Q: The target is 6,7-dimethyl-8-ribityllumazine synthase from Actinomycetes: MSKEGLPEISVNGKGRKVAVIAAQWYGKVTDALTERASQTLEEAGAEVTVVRVPGTFELPVACARLADKFDAMIALGVVVRGGTPHFDYVCEGATQGLIQVMVDTGKPIGFGVLTCNTEQEAIDRSGLPGSAEDKGREAAEAVLATLEAIESV
The starting nanobody, numbered sequentially along its chain, is: QVQLVESGGGLVQAGDSLRLSCAASGLTTGIYSMGWFRQAPGREREFVASIFLRNGNTYGTDSVKGRFAISRDNAKNTMYLQMNSLKPEDTAVYYCAAAETSRGKILKTYWGQGTQVTVSS

Predicted complex (target, then binder):
């Protein structure tokens, strides 16, 4: 798909405090997601705080406890399918938990939880050289655009 | 216009060291990361290591952790891969890559032509 077919998105983060909450599990990918999200936010002028948690399942509670201190948050994690139903349980729990925090607090949470069948699929979305997608940047851009839209009314 | 030229490959013995260089020209402000990949005969190209240009943070694949180190000389626009304790399994063509973001939706990766590293036992 050509990027020329998508509208340009311009984001402004001046005056915003954003927490980037990233899982430690699958650190090669989550570190890359963190760097891409943080760089995107900083380039837009936002104040960034990075918080690390053990895994994807801890993202909702971290967001819930941090929400009062920040205008928005970005949740970054990787879940790779294994040989047990653990994958589905973690993916659903994290997604539902993050949605609940957004509804309860009224604050945007950038969704950078990669749910993948293989580690390579996660790498391909990480923004590392050779990857197909830059999900950390996408999550940061979405958060800032959402804040702008909400606050313009 | 982004051009990446690798050098420093060669034939070495197991246990030796090599340093690969990637001379970069035409880099745009959208280039945010550079890295090394390798491809052995009959295998898919695999990620080796990368560096983020803004803060210098580096990342490397587990198979080379502790043996390979990526670095960059900003003044010369040159990226390096220091390869220590080389093994025959490291034999491959090594490619320099640079990643460019455009509005955060579609990445473009620029590739060099590759440099051969051969490790004999």
């Amino acid at each position: 798909m050509s990027k020329e077919g998508l509208p340009e998105i311009s984001v402004n983060g001046k005056g915003r405090k954003v927490a980037v909450i990233a899982a430690q599990w699958y650190g090669k990918v989550t570190d890359a997601l963190t760097e891409r999200a943080s760089q995107t936010l900083e380039e837009a002028g936002a104040e960034v705080t990075v918080v690390r948690v053990p895994g994807t399942f801890e993202l909702p509670v971290a967001c819930a406890r941090l929400a009062d201190k920040f205008d928005a948050m970005i949740a970054l994690g990787v879940v790779v399918r294994g040989g047990t139903p653990h994958f589905d349980y973690v993916c659903e729990g994290a997604t539902q938990g993050l949605i609940q925090v957004m509804v309860d607090t009224g604050k945007p949470i950038g969704f950078g939880v990669l749910t993948c069948n293989t580690e390579q699929e996660a790498i391909d979305r990480s923004g590392l050289p050779g990857s197909a997608e830059d999900k950390g940047r996408e999550a940061a851009e979405a958060v800032l655009a959402t804040l702008e839209a909400i606050e313009s009314v | 216009q982004v051009q990446l030229v690798e050098s420093g490959g060669g034939l070495v013995q197991a246990g030796d060291s090599l340093r690969l260089s990637c001379a970069a020209s035409g880099l745009t402000t959208g280039i945010y990361s550079m890295g090394w990949f390798r491809q052995a005969p009959g295998r898919e190209r695999e990620f080796v290591a990368s560096i983020f240009l803004r803060n210098g943070n580096t990342y490397g694949t587990d198979s080379v952790k502790g043996r390979f180190a990526i670095s960059r000389d900003n003044a010369k626009n040159t990226m390096y891969l220091q390869m220590n304790s080389l093994k025959p399994e490291d034999t491959a063509v090594y490619y320099c890559a640079a990643a460019e973001t455009s509005r955060g939706k579609i990445l473009k990766t620029y590739w060099g032509q590759g440099t051969q590293v051969t490790v004999s036992s």

A: Every structure and binding outcome here comes from computation rather than experiment.

Q: Compared with the starting design, does Y32W/R54N improve predicted binding?

A: No, predicted binding declines sharply. The binder's Tyr32, in CDR1, lies against the target's Arg36 and Gly127 and hydrogen-bonds to the Gly127 backbone. Its Arg54, in CDR2, forms salt bridges with the target's Glu42 and Glu43. Tryptophan lacks the hydroxyl and asparagine the charge, so either could be responsible, but the variant has no reliable pose to inspect.

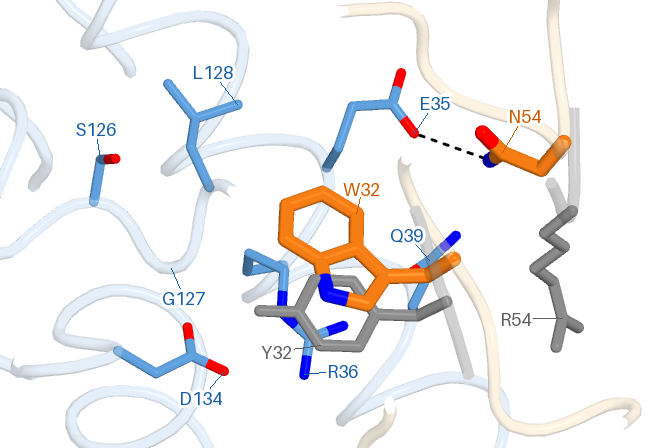
Y32W/R54N near the target's Arg36, Gln39 and Gly127, with old side chains gray, new ones orange and target residues blue. Each close-up shows one of several predicted models, with close polar atoms joined by dashes; only those that persist from model to model count as bonds in the text.

Q: Judge F52L/R54K: does predicted binding drop?

A: Yes, it drops steeply, and the binder's placement becomes uncertain. Its Phe52, in CDR2, rests on the target's Ala32, Glu35, Arg36 and Leu128. Leucine may cover that surface less well, while lysine keeps the charge of Arg54 but loses its broad hydrogen-bonding tip. The two effects cannot be separated.

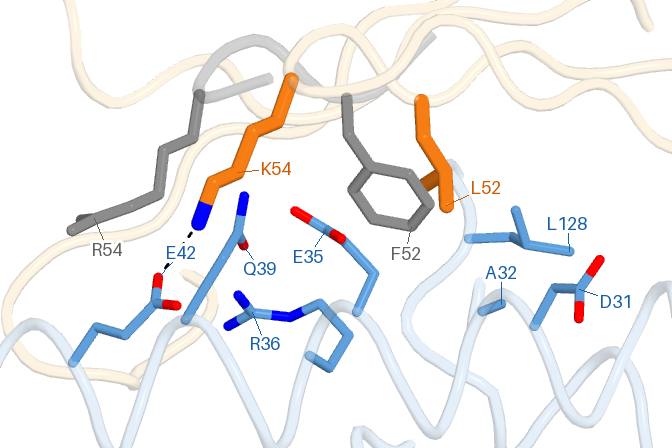
F52L/R54K beside the target's Glu35, Arg36, Glu42 and Leu128.

Q: Which is predicted to bind more tightly, L107N or the incumbent?

A: L107N, which becomes the incumbent. The binder's Leu107, in CDR3, lies along a largely polar target loop, touching Gly127, Ser131, Glu133 and Asp134. Asparagine instead hydrogen-bonds to the target's Asp134 and Arg137, so an amide seems to suit these charged neighbors better. Elsewhere, the binder's Thr101 gains a hydrogen bond to the target's Arg36, and its Tyr59 shifts from the target's Asp31 to Lys28 and Leu128.

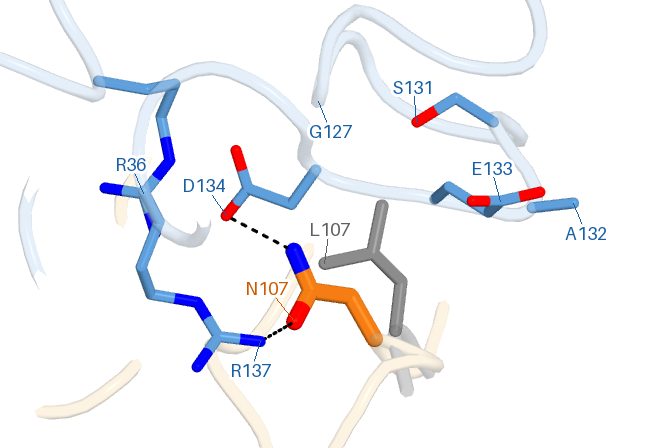
L107N with the target's Gly127, Asp134 and Arg137.

Q: Does S33D/F52Y improve on the incumbent's predicted binding?

A: No, it is predicted to be far weaker, with no dependable pose. The binder's Ser33, in CDR1, sits against the target's Pro129, whose nonpolar ring offers an aspartate no partner. That is a plausible cost, though the hydroxyl added at binder position 52 is not tested separately.

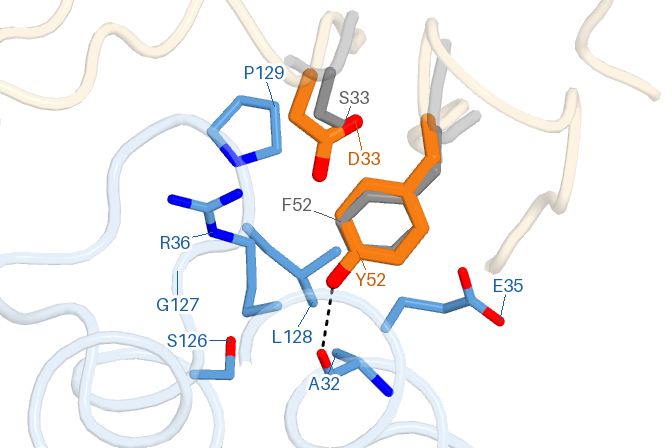
S33D/F52Y near the target's Glu35, Leu128 and Pro129.

Q: Take F52Y/Y59V: does predicted binding fall?

A: No, it climbs, and both CDR2 mutations are carried forward. Tyr52 keeps only the target's Glu35 among the phenylalanine's partners, and Val59 keeps the target's Lys28 but leaves Leu128. The binder's Asn57 now packs and hydrogen-bonds against Glu35, while its Asp62 loses a salt bridge to Lys28. These mixed changes do not clearly explain the gain. Since Tyr52 is acceptable here, suspicion for the previous result shifts toward the binder's Asp33.

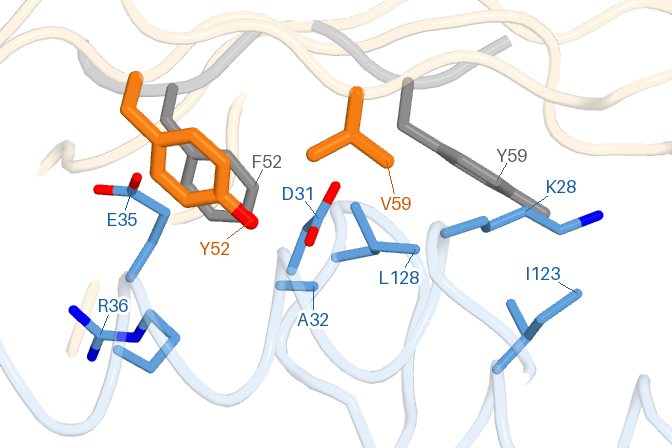
F52Y/Y59V with the target's Lys28, Glu35 and Leu128.

Q: Between V59Y/T101F and the incumbent, which has the tighter predicted binding?

A: The incumbent, by a wide margin. Phenylalanine at CDR3 position 101 still touches the target's Arg137 but cannot make the threonine's hydrogen bond to Arg36. The restored Tyr59 moves from the target's Lys28 to Asp31, hydrogen-bonding to its backbone, and the binder's Thr61 loses a hydrogen bond to Lys28. The lost polar contacts at either site could explain the decline.

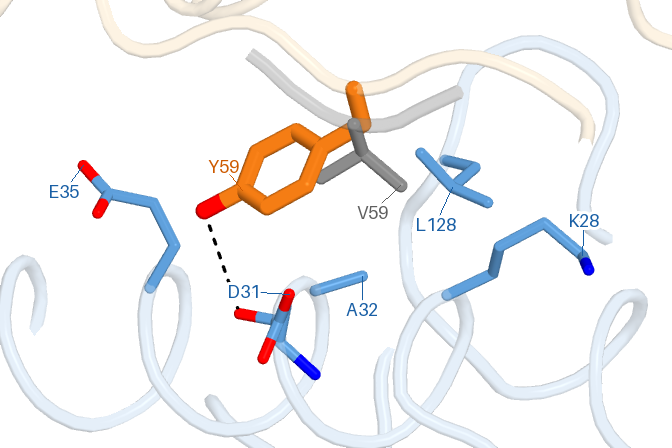
V59Y near the target's Lys28, Asp31 and Glu35.

Q: Is predicted binding any better with Y52V/R103F?

A: No, it is much worse, and no trustworthy pose emerges. Valine removes the binder's ring against the target's Glu35. Phenylalanine removes the charge with which Arg103, in CDR3, pairs with the target's Glu8. Either loss may matter.

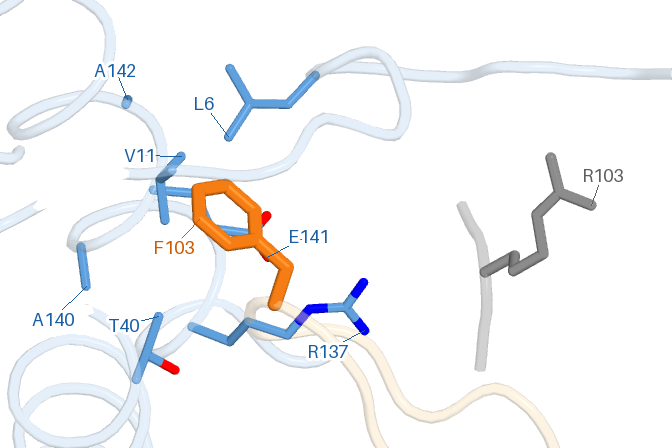
R103F, with the variant laid onto the earlier design's pose, near the target's Leu6, Arg137 and Glu141.

Q: Consider Y32D/S33G: does predicted binding drop?

A: Yes, heavily, leaving the pose unresolved. Aspartate might seem a match for the target's Arg36, but it gives up the tyrosine's broad ring and probably its reach to the Gly127 backbone. The binder's Ser33 by now only grazes the target's Pro129, although glycine could also loosen CDR1.

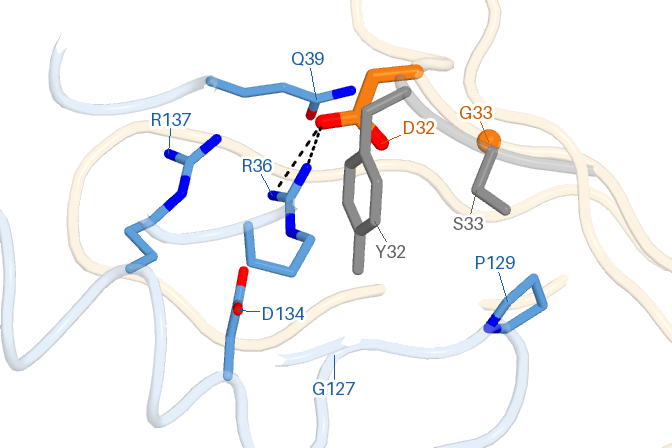
Y32D/S33G beside the target's Arg36, Gly127 and Pro129.

Q: Which should bind more tightly in the model, N57D/G104R or the incumbent?

A: The incumbent, by far. The binder's Asn57 hydrogen-bonds to the target's Glu35, whereas aspartate puts a like charge beside it, a likely source of repulsion. In CDR3, Gly104 only brushes the target's Arg137. Arginine there reaches the target's Leu6 and bonds to its backbone, yet this does not rescue the pair.

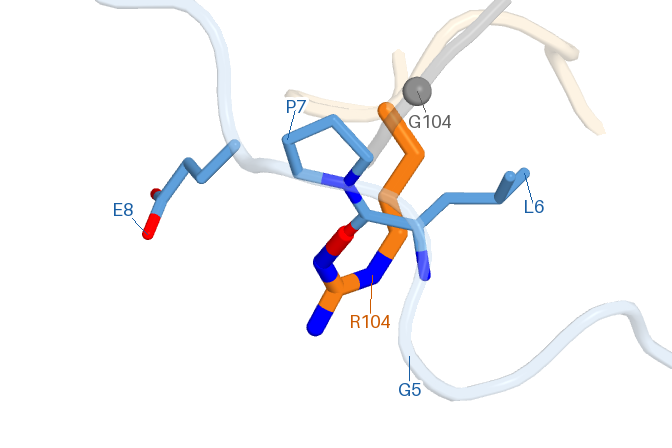
G104R alongside the target's Leu6, Pro7 and Glu8.

Q: Does Y32L/R103L improve predicted binding over the incumbent?

A: No, it declines greatly, without a credible pose. Leucine side chains can reproduce neither Tyr32's hydrogen bond to the target's Gly127 nor Arg103's salt bridge to the target's Glu8. Three different replacements for the binder's Tyr32 have now fared badly, suggesting it matters, though each came with a second mutation.

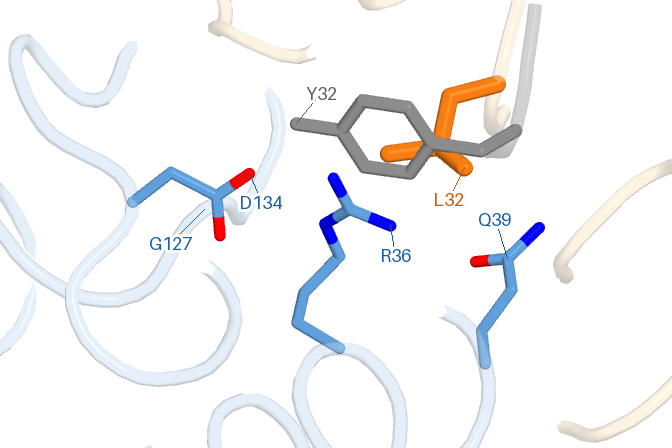
Y32L near the target's Arg36, Gly127 and Asp134.

Q: Judge R103W/I106L: does predicted binding weaken?

A: Yes, it weakens. Tryptophan lies against the target's Glu8 but forfeits the salt bridge, and the binder's Ser102 loses its backbone hydrogen bond to the target's Arg137. At CDR3 position 106, leucine skims the target's Ala132 just as isoleucine does, so the change at 103 is the likelier cause.

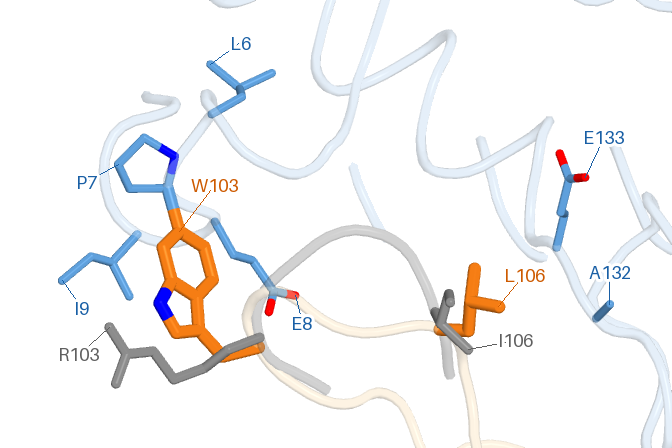
R103W/I106L with the target's Glu8 and Ala132.

Q: Compare S33A/N57D with the incumbent: which is the tighter predicted binder?

A: The incumbent. The binder's Ala33 makes fuller contact with the target's Pro129, and its Asp57 still touches the target's Glu35. But Asp57 again trades a hydrogen bond for a like charge, and two losses sharing that mutation point to it as a liability.

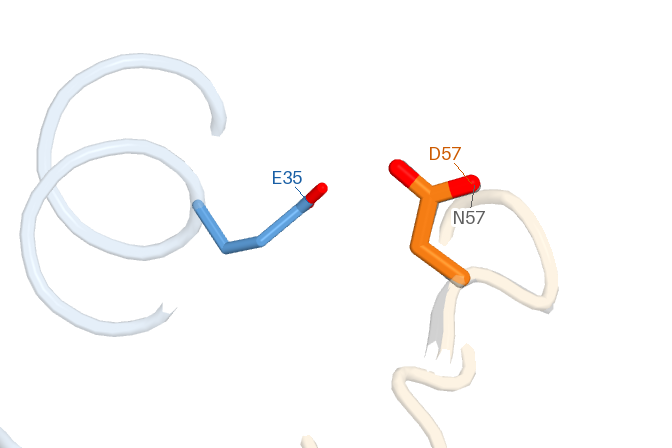
N57D next to the target's Glu35.

Q: Does Y52R improve predicted binding?

A: No, it declines sharply. Arginine still lies against the target's Glu35, but forms no salt bridge and brings positive charge close to the target's Arg36. The binder's Thr61 also loses its hydrogen bond to the target's Lys28. This mutation stands alone, so the cost belongs to it, probably through repulsion and the missing ring.

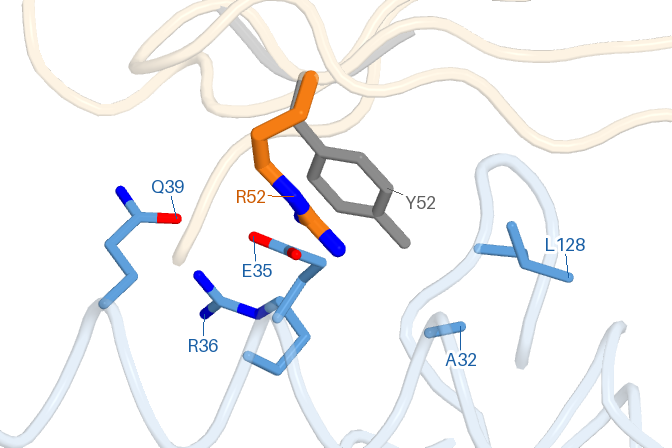
Y52R among the target's Ala32, Glu35 and Arg36.

Q: With G104S, does predicted binding drop?

A: No, it holds about steady, and the incumbent stays. Where the binder's glycine has only slight contact with the target's Arg137, serine makes a hydrogen bond through its backbone. A small side chain appears tolerated, but the new bond brings no clear gain.

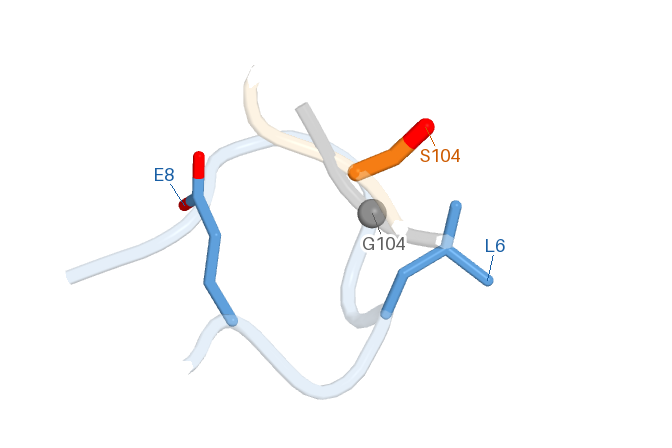
G104S near the target's Leu6 and Glu8.

Q: Which is expected to bind more tightly, N55I/I106M or the incumbent?

A: The incumbent, by a large margin. The binder's Asn55, in CDR2, hydrogen-bonds to the target's Glu35. Isoleucine cannot, and only grazes the target's Glu42, while the binder's Arg54 loses contact with the target's Gln39. Methionine at 106 remains marginal, near the target's Ala132 and Arg137, so the lost amide seems the more probable cause.

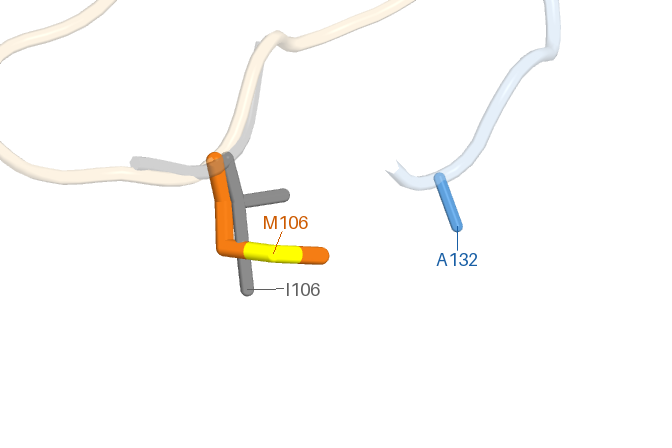
I106M beside the target's Ala132.

Q: Is predicted binding improved by S50M/R54Y?

A: No, it declines. In CDR2, methionine turns the serine's slight contact with the target's Leu128 and Pro129 into real packing. Tyrosine keeps the target's Gln39 and hydrogen-bonds to Glu35, but surrenders the salt bridges that Arg54 now makes with Glu35 and Glu42. The binder's Val59 and Thr61 also leave the target's Lys28. The added packing apparently does not repay these losses.

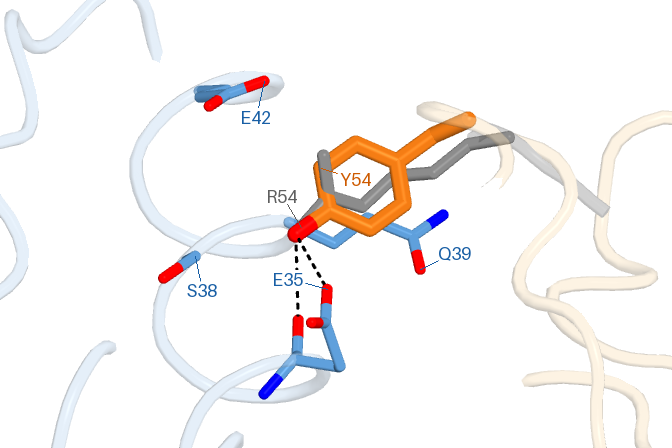
R54Y with the target's Glu35, Gln39 and Glu42.

Q: Judge T101E/K105R: does predicted binding drop?

A: No, it climbs, and this variant becomes the incumbent. Where the binder's Thr101 hydrogen-bonds to the target's Arg36, glutamate forms salt bridges with both Arg36 and Arg137, despite a like charge at the target's nearby Glu43. In CDR3, Lys105 sits close to the target's Lys135, while Arg105 has no steady target contact. New charge pairing and relieved repulsion could both contribute.

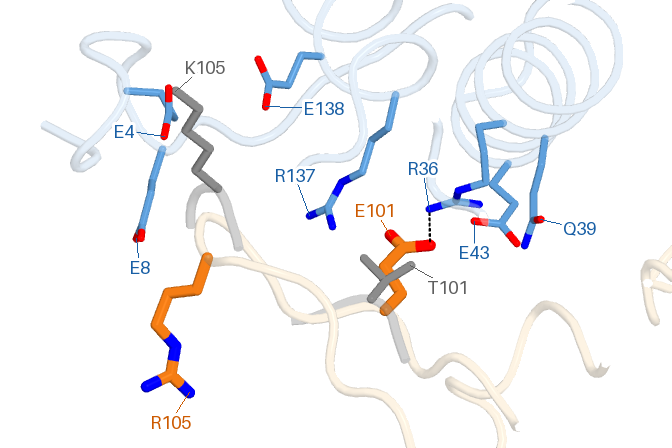
T101E/K105R with the target's Arg36, Glu43 and Arg137.

Q: Which design is best overall?

A: The one carrying F52Y/Y59V/T101E/K105R/L107N, which has a confidently modelled interface and is predicted to bind far better than the start: QVQLVESGGGLVQAGDSLRLSCAASGLTTGIYSMGWFRQAPGREREFVASIYLRNGNTVGTDSVKGRFAISRDNAKNTMYLQMNSLKPEDTAVYYCAAAEESRGRINKTYWGQGTQVTVSS

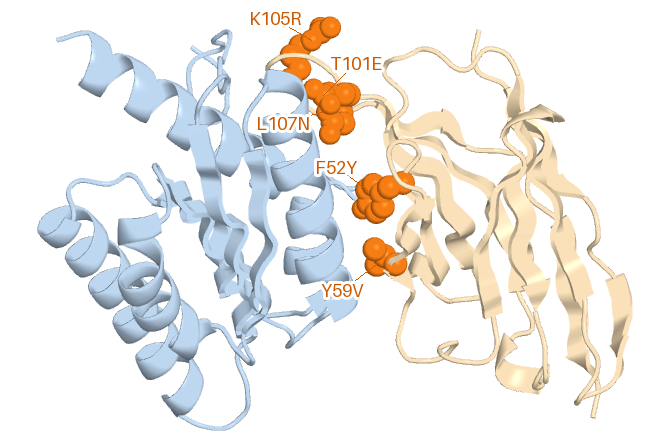
The whole final complex, with the target pale blue, the binder pale orange and side chains that differ from the start as orange spheres.

Q: What does this target want from a binder?

A: The predictions favor polar side chains matched to its charges. The target's helical Glu35 and Glu42 pair with the binder's Arg54, and Glu35 also takes hydrogen bonds from the neutral amides of Asn55 and Asn57. The target's Arg36, Asp134 and Arg137 suit glutamate at binder position 101 and asparagine at 107. Arg103 seems worth keeping, although its salt bridge to the target's Glu8 is not evident in the final model.

They also favor tyrosine at binder position 32, against the target's Arg36 and Gly127, and an uncharged aromatic ring at 52. The binder's Phe47, Val59 and Thr61 meet the target's Lys28, while its Phe37, Ala99 and Thr109 cover the target's Pro129.

They disfavor arginine at binder position 52, aspartate at 57 and probably at 33, and nonpolar replacements for residues that make hydrogen bonds or salt bridges. Most of these preferences rest on paired mutations, so the firmest are asparagine over leucine at 107 and tyrosine over arginine at 52.